Q: The target is the E3 SUMO-protein ligase Pli1 from Schizosaccharomyces pombe: YSRPFAPVVHSRIRFRKSPFYDILEQFNAPFVVPACVGTRNTISFSFHVTPPALSKLLNDPKQYRVYLFSTPSETIGFGNCLMEFPTPQMELRINNQVAHANYRRLKGKPGTTNPADITDLVSKYAGPPGNNVVIYYMNSTKSYSVVVCFVKVY

The starting binder is an antibody Fv: VH: EVQLVESGGGLVQPGGSLRLSCAASGFTFSDYFIHWVRQAPGKGLEWVAYITPYTSWTRYADSVKGRFTISADTSKNTAYLQMNSLRAEDTAVYYCARWSYNAFDIWGQGTLVTVSS VL: DIQMTQSPSSLSASVGDRVTITCRASQDINNYVAWYQQKPGKAPKLLIYQASSLQSGVPSRFSGSRSGTDFTLTISSLQPEDFATYYCQQFDDLPYTFGQGTKVEIK

Folding the sequences together gives this model.
């Protein structure tokens, strides 16, 4: 007698360390952005900022930020993940406002893509409307896993 | 007047269940994190859980995870703490408290839960 | 979990005395500390937030300060209504944790 296998669920993504920030908390389970070859897609998810993170954002906004990270879904189980957006042809909206980020990849220089700093678009309150992330994208050849993290910047 | 009022405490046997209520008035309930904090007789304060009342995001202390469930009904301006599989160490006065982003600035009067065989 | 070690556990003082209560955090928590007063049979009452900011309606004889991971609550001239138990609380990370309390008794 044996139980069925449960799938391995990766609840956290371990990104390569950066000299410019420390990741203190991941707010959401990795959200899958499916491949989308030759067409476009729109996908969305929600997160909330935990009480201690919110206190820091309100009190020390130069030191504490909220970053959106992305990495190919196939890599999340291995650690040392590199920051990479699904495609340069994408738009990120946080709470219906366009985030300003560089989605480009530098050819031959993996790991040079910065996460999106979305701090100024994140709700600073516990109440409505919460935090909604919408990703409009096209021509992504891989599935990507997306997380929003609380970071301390240097 | 800004106010939180707890109710639903009482005597319960180990393994039993109890539901606490926290009724809010005088402020916009959905704008704040609502927490439960407990205090065993003669002891210090222990954080239990919080909820975002509008979106229902929750977190729990490890000591209660899987046994307690926090919820809210924004139409009644009320948060709830459903306590299952109660143990003797859960005996405490249970406070609900409003988190004002820098501190617990409003507390209810507390409701006593006694878990005894 | 972040531990807050509060001292002393109790003290006795006369009306008019200067009273000092300390908490030490087990790690750097910046200034993310609050102080509460609790009288017997009552809920805690907020005194100080963000280590040194006085809550509205709290008498100015209460003050808070920080030196590294050491946090201090001071009552500059103790009054009869100040007998109570005092707690520090860190809000740097969950679970939020409190000091074990300091009972202040008036002679």
């Amino acid at each position: 007698y044996s139980r069925p296998f449960a799938p391995v669920v990766h609840s956290r993504i371990r990104f390569r360390k950066s000299p410019f920030y420390d990741i203190l908390e991941q707010f959401n389970a990795p959200f899958v952005v499916p491949a989308c070859v030759g067409t476009r897609n729109t996908i969305s998810f929600s997160f909330h900022v935990t009480p201690p993170a919110l206190s820091k954002l309100l009190n020390d906004p130069k030191q504490y930020r909220v970053y959106l990270f992305s990495t190919p879904s196939e890599t999340i189980g291995f650690g040392n993940c590199l920051m990479e957006f699904p495609t340069p042809q994408m738009e990120l909206r946080i709470n219906n406002q366009v985030a300003h980020a560089n989605y480009r990849r530098l050819k031959g220089k993996p790991g040079t893509t910065n996460p999106a700093d979305i701090t100024d678009l994140v709700s600073k309150y516990a109440g409505p409307p919460g935090n909604n992330v919408v990703i409009y994208y096209m021509n992504s050849t891989k599935s990507y896993s997306v997380v929003v993290c609380f970071v301390k910047v240097y | 007047e800004v106010q939180l009022v707890e109710s639903g405490g009482g005597l319960v046997q180990p393994g039993g269940s109890l539901r606490l209520s926290c009724a809010a008035s005088g402020f916009t309930f959905s704008d704040y994190f609502i927490h439960w904090v407990r205090q065993a007789p003669g002891k210090g304060l222990e954080w239990v859980a919080y909820i975002t009342p509008y979106t229902s995001w929750t977190r729990y202390a490890d000591s209660v995870k899987g046994r307690f469930t926090i919820s809210a009904d924004t139409s009644k301006n009320t948060a709830y703490l459903q306590m299952n599989s109660l143990r003797a160490e859960d005996t405490a006065v249970y406070y609900c408290a409003r988190w004002s982003y820098n501190a617990f600035d409003i507390w209810g009067q507390g409701t006593l839960v006694t878990v005894s065989s | 979990d972040i531990q807050m070690t509060q001292s002393p556990s109790s003290l006795s003082a006369s009306v008019g005395d200067r009273v000092t209560i300390t908490c030490r955090a087990s790690q750097d928590i910046n200034n993310y500390v609050a102080w509460y007063q609790q009288k017997p049979g009552k809920a805690p009452k907020l005194l100080i937030y963000q280590a040194s900011s006085l809550q509205s309606g709290v008498p100015s004889r209460f003050s808070g300060s920080r030196s590294g991971t050491d946090f201090t609550l001071t009552i500059s001239s103790l009054q009869p209504e100040d007998f109570a138990t005092y707690y520090c609380q860190q809000f740097d990370d969950l679970p939020y944790t409190f000091g074990q309390g300091t009972k202040v008794e008036i002679k």

Where does it sit?

A: It covers the target helix from Pro51 to Asn59, the neighbouring stretch around His48, and a loop around Ala126. All structures and binding effects here are computed, with none measured. Binder residues carry H: or L: for the heavy or light chain, target residues have no prefix, and numbering is sequential along each chain.

Q: In the first trial, is the H:Y50N/L:F91V variant worse at binding than the start?

A: Yes, it is predicted to be far worse. H:Tyr50 hydrogen-bonds to His48 and rests on Pro51, while L:Phe91 lies against Ser55. With both rings replaced by smaller side chains, the binder has no reliable placement. Lost aromatic packing is a plausible cause, though either mutation could be responsible.

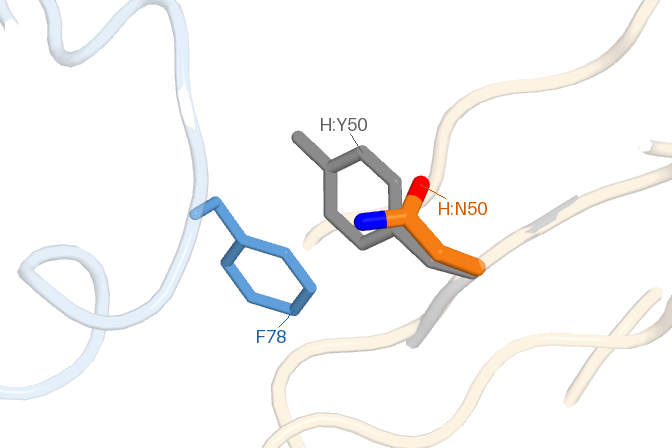
H:Y50N is shown with target Phe78, the old binder overlaid on the new pose, with the old side chain gray, the new one orange and the target blue. These views use one predicted model apiece and draw its polar contacts as dashes; the description keeps to bonds found in a majority of the models.

Q: Does H:D31F/H:N102S cost us anything in binding?

A: No, predicted binding holds about level. H:Phe31 leans on Pro128, which the aspartate only grazes, and H:Ser102 keeps the asparagine's hydrogen bond to Asn59. Contacts also shift elsewhere, with no net benefit, so the start remains the running best.

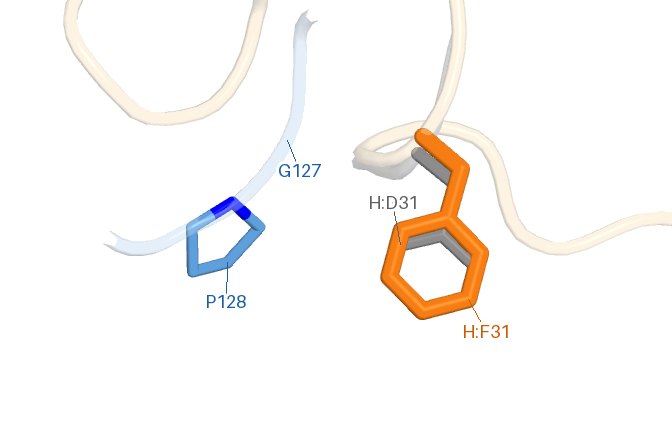
H:D31F is shown with target Gly127 and Pro128.

Q: How does H:F33Y/L:F91Y affect recognition of the target?

A: Predicted recognition improves greatly, making this the running best. H:Tyr33 keeps the ring's contacts with Pro51, Leu54 and Ala126 and adds a hydrogen bond to the Val49 backbone. L:Tyr91 meets Ser55 as the phenylalanine does. A hydroxyl that reaches the backbone without sacrificing packing could explain the gain, but neither mutation is tested alone.

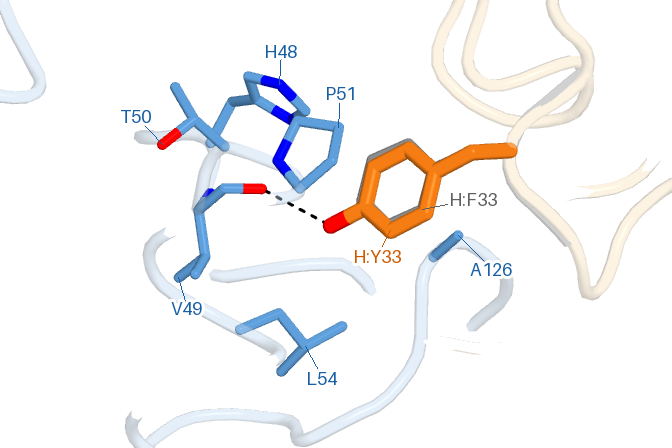
H:F33Y is shown with target Val49, Pro51, Leu54 and Ala126.

Q: True or false: H:W57H strengthens binding.

A: False; modelled binding gets weaker, and the tryptophan stays. H:Trp57 spans Phe47 and His48, whereas the smaller histidine reaches only His48. The hydrogen bond from H:Tyr50 to His48 also disappears, as does the contact between H:Tyr54 and Pro128. New loop contacts from H:Asp31 apparently fail to compensate.

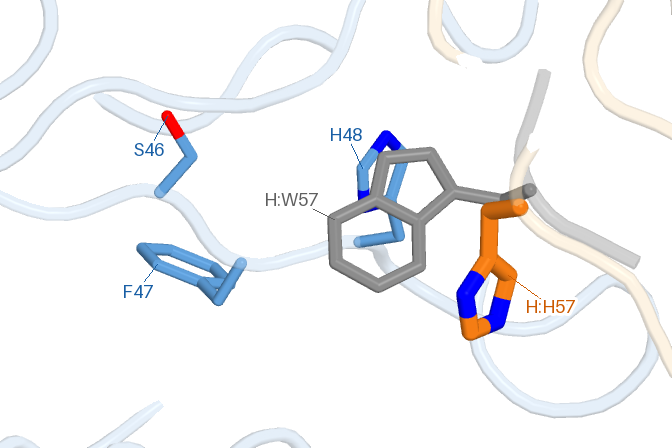
H:W57H is shown with target Ser46, Phe47 and His48.

Q: Does H:Y50K/H:W57T leave binding unchanged?

A: No, predicted binding falls sharply, and the pair is dropped. H:Tyr50 and H:Trp57 both press against His48, with the tyrosine also hydrogen-bonding to it. A flexible lysine and a short threonine probably cannot rebuild that aromatic surface, but no dependable pose emerges to show their contacts.

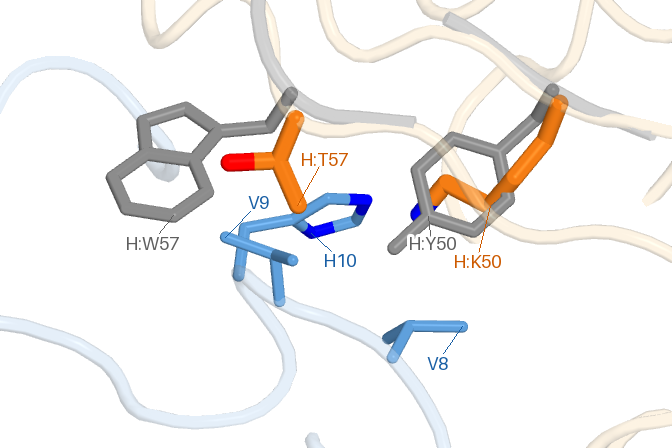
H:Y50K/H:W57T is shown with target Val8, Val9 and His10, the old binder overlaid on the new pose.

Q: Is the L:Y32H variant worse at binding than the running best?

A: Yes, far worse in the prediction, so the tyrosine is kept. L:Tyr32 lies along Lys56 and hydrogen-bonds to Asp60. Histidine may be too short to do both jobs, although the variant's placement is too uncertain to tell.

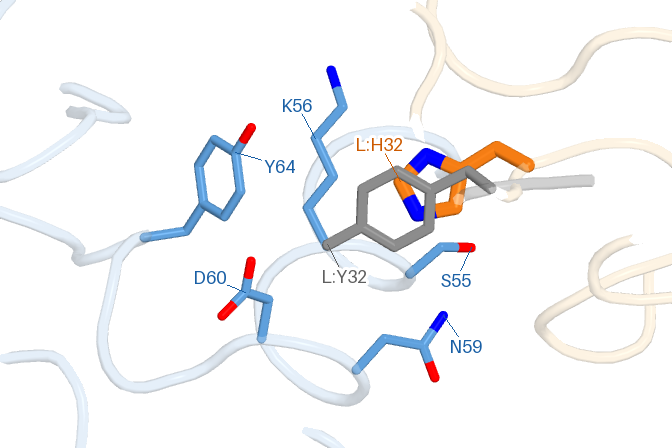
L:Y32H is shown with target Lys56, Asp60 and their neighbours.

Q: Does H:W99Y/L:Q50K cost us any binding?

A: Yes, much of the predicted binding is lost, and neither mutation is retained. H:Trp99 only brushes Pro51 and Ser55, while H:Tyr99 hydrogen-bonds to the Pro51 backbone and to Ser55. L:Lys50 keeps the glutamine's contact with Asn59, bonds to its backbone and forms a salt bridge with Asp60. Against that, H:Tyr101 loses Leu54 and H:Asn102 loses its bond to Asn59. These contacts do not readily explain so large a drop.

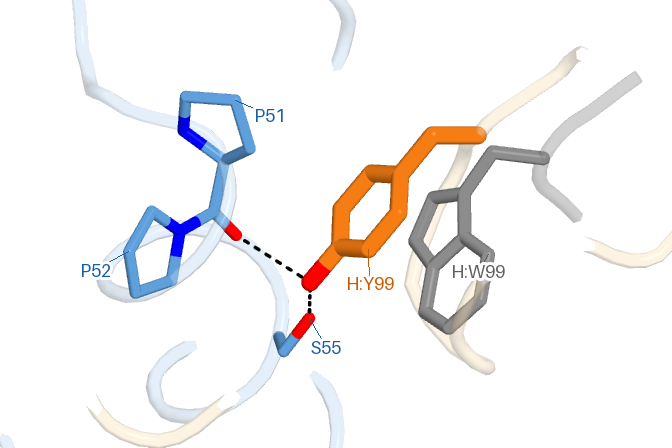
H:W99Y is shown with target Pro51, Pro52 and Ser55.

Q: What is the effect of H:S56G/L:Q50R on recognition?

A: Computed recognition improves slightly, and both mutations join the running best. L:Gln50 simply rests against Asn59, whereas L:Arg50, longer and rich in donors, also hydrogen-bonds to it. Neither H:Ser56 nor H:Gly56 touches the target consistently, though glycine might let its loop relax. The small gain could come from either mutation.

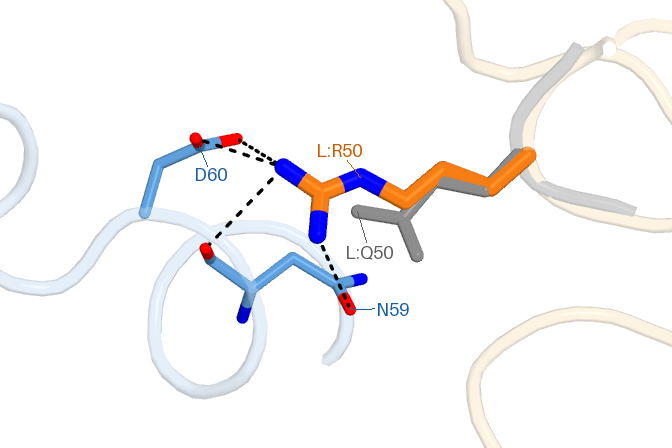
L:Q50R is shown with target Asn59 and Asp60.

Q: True or false: H:W57H strengthens binding on this new background.

A: False; predicted binding is essentially unchanged, and the running best stands. Histidine gives up the tryptophan's contacts with Ser46 and Phe47, and H:Tyr50 again loses its hydrogen bond. This time, however, H:His57 itself bonds to His48, and H:Tyr54 bonds to the Pro129 backbone. That may be why the same mutation is tolerated here.

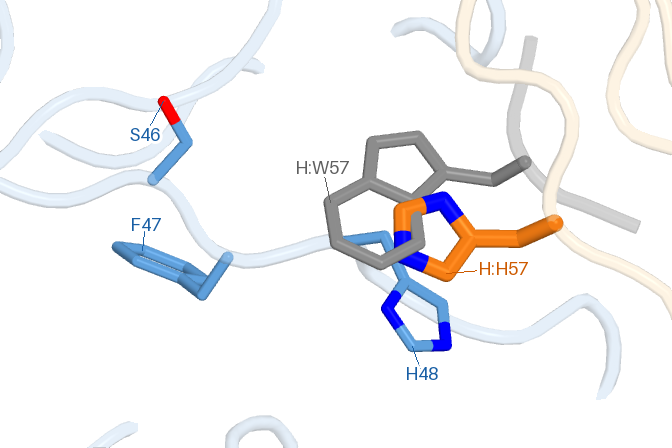
H:W57H is shown beside target Ser46, Phe47 and His48.

Q: Does L:R50M leave binding unchanged?

A: Yes, it is about the same in the prediction, and arginine stays. Methionine still lies against Asn59 but lacks the arginine's hydrogen bond. This suggests that neither that bond nor the positive charge contributes much.

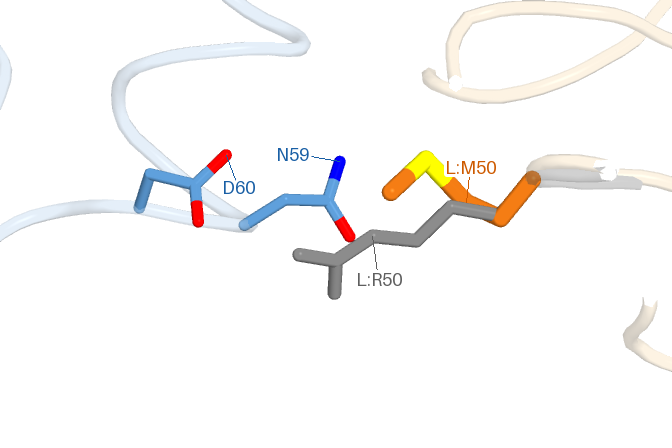
L:R50M is shown with target Asn59 and Asp60.

Q: Is the H:W57Y variant worse at binding than the running best?

A: No, it is predicted to be better and becomes the running best. Tyrosine keeps the tryptophan's contact with His48 while releasing Ser46 and Phe47. Nearby, H:Thr52 now meets His48, and H:Tyr54 touches Gly127 and bonds to the Pro129 backbone. A smaller ring may let this binder loop settle closer. Unlike histidine in either trial, tyrosine also preserves the bond from H:Tyr50 to His48.

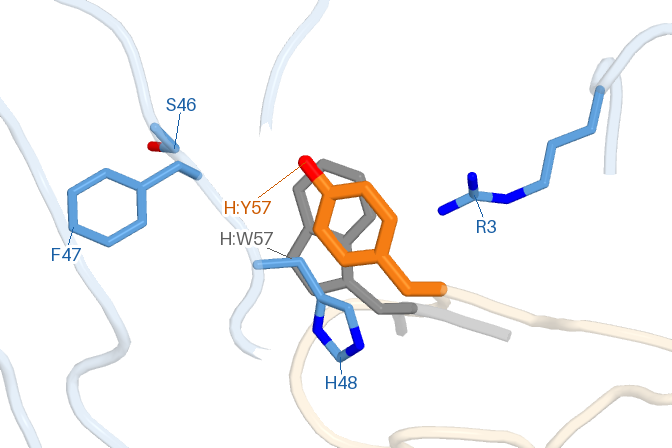
H:W57Y is shown with target Arg3, Ser46, Phe47 and His48.

Q: Is there any cost in binding from L:D93Y?

A: Yes, the expected loss is large, so aspartate remains. L:Asp93 only skims Pro52, and tyrosine makes similarly faint contact with Leu24 and Pro52. The heavy chain rearranges its contacts, gaining some while H:Thr52 leaves His48 and H:Tyr54 leaves Gly127 and Pro128. Added bulk or lost charge might shift the binder, but the local contacts offer no clear explanation.

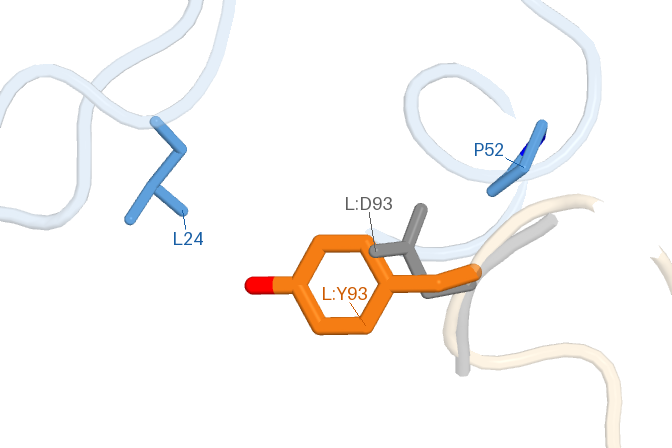
L:D93Y is shown with target Leu24 and Pro52.

Q: What does L:Y96A do to recognition?

A: Predicted recognition suffers badly, and the mutation is set aside. L:Tyr96 sits against Pro52, and aromatic faces generally pair well with proline rings. Alanine probably leaves a gap there, and the binder no longer finds a convincing position.

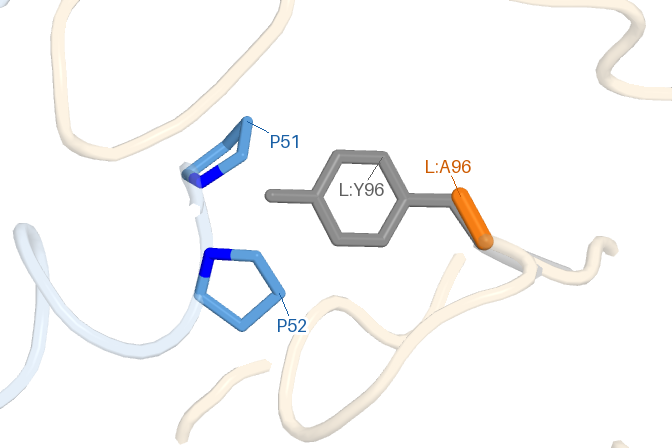
L:Y96A is shown with target Pro51 and Pro52.

Q: True or false: L:L94Q strengthens binding.

A: False; modelled binding gets much weaker, so leucine is kept. L:Leu94 also touches Pro52, and with glutamine the complex cannot be placed with confidence. A polar amide is presumably a poor partner for that nonpolar ring.

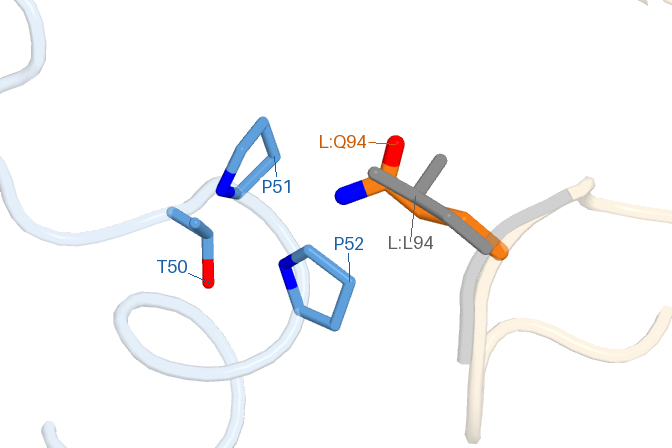
L:L94Q is shown with target Thr50, Pro51 and Pro52.

Q: Which design is best overall?

A: The one carrying H:F33Y/H:S56G/H:W57Y/L:Q50R/L:F91Y. It has a confidently modelled interface and is predicted to bind far better than the start.

Its sequence is: VH: EVQLVESGGGLVQPGGSLRLSCAASGFTFSDYYIHWVRQAPGKGLEWVAYITPYTGYTRYADSVKGRFTISADTSKNTAYLQMNSLRAEDTAVYYCARWSYNAFDIWGQGTLVTVSS VL: DIQMTQSPSSLSASVGDRVTITCRASQDINNYVAWYQQKPGKAPKLLIYRASSLQSGVPSRFSGSRSGTDFTLTISSLQPEDFATYYCQQYDDLPYTFGQGTKVEIK

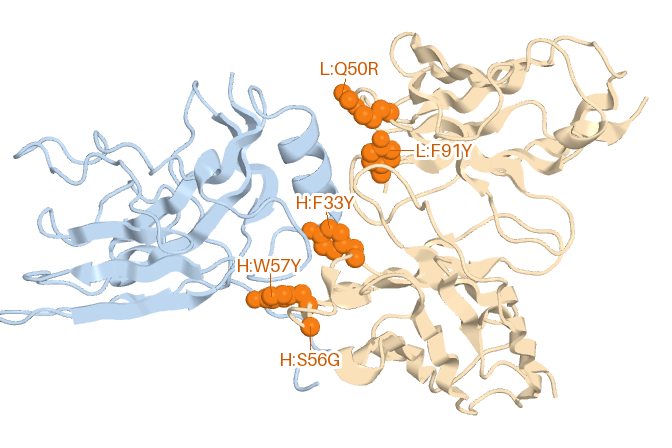
The whole final complex is shown with the target pale blue, the binder pale orange and the side chains that differ from the start as orange spheres.

Q: What does this target want from a binder?

A: The predictions favor aromatic and nonpolar cover for Pro51 and Pro52, supplied by H:Tyr33, H:Tyr50, L:Leu94 and L:Tyr96. They favor tyrosine where a ring can both pack and hydrogen-bond: H:Tyr50 to His48, L:Tyr32 to Asp60, and H:Tyr33 to the Val49 backbone, the last assessed only together with L:Tyr91 on Ser55. Beside His48, H:Tyr57 is preferred to tryptophan or histidine.

H:Tyr101 on Leu54 and Leu58, H:Tyr54 along the Pro128 loop, and the salt bridge from L:Asp92 to Lys56 also support the modelled interface, though no trial varies them. Around Asn59 there is more latitude, with L:Arg50 and L:Met50 serving about equally.

The predictions argue against shrinking L:Tyr32 or L:Tyr96, making L:Leu94 polar, or replacing L:Asp93 with tyrosine. Replacing H:Tyr50 or H:Trp99 also looks risky, though that evidence comes from paired mutations. Extra polar contacts alone do not ensure better predicted binding, so each is best judged alongside the packing that surrounds it.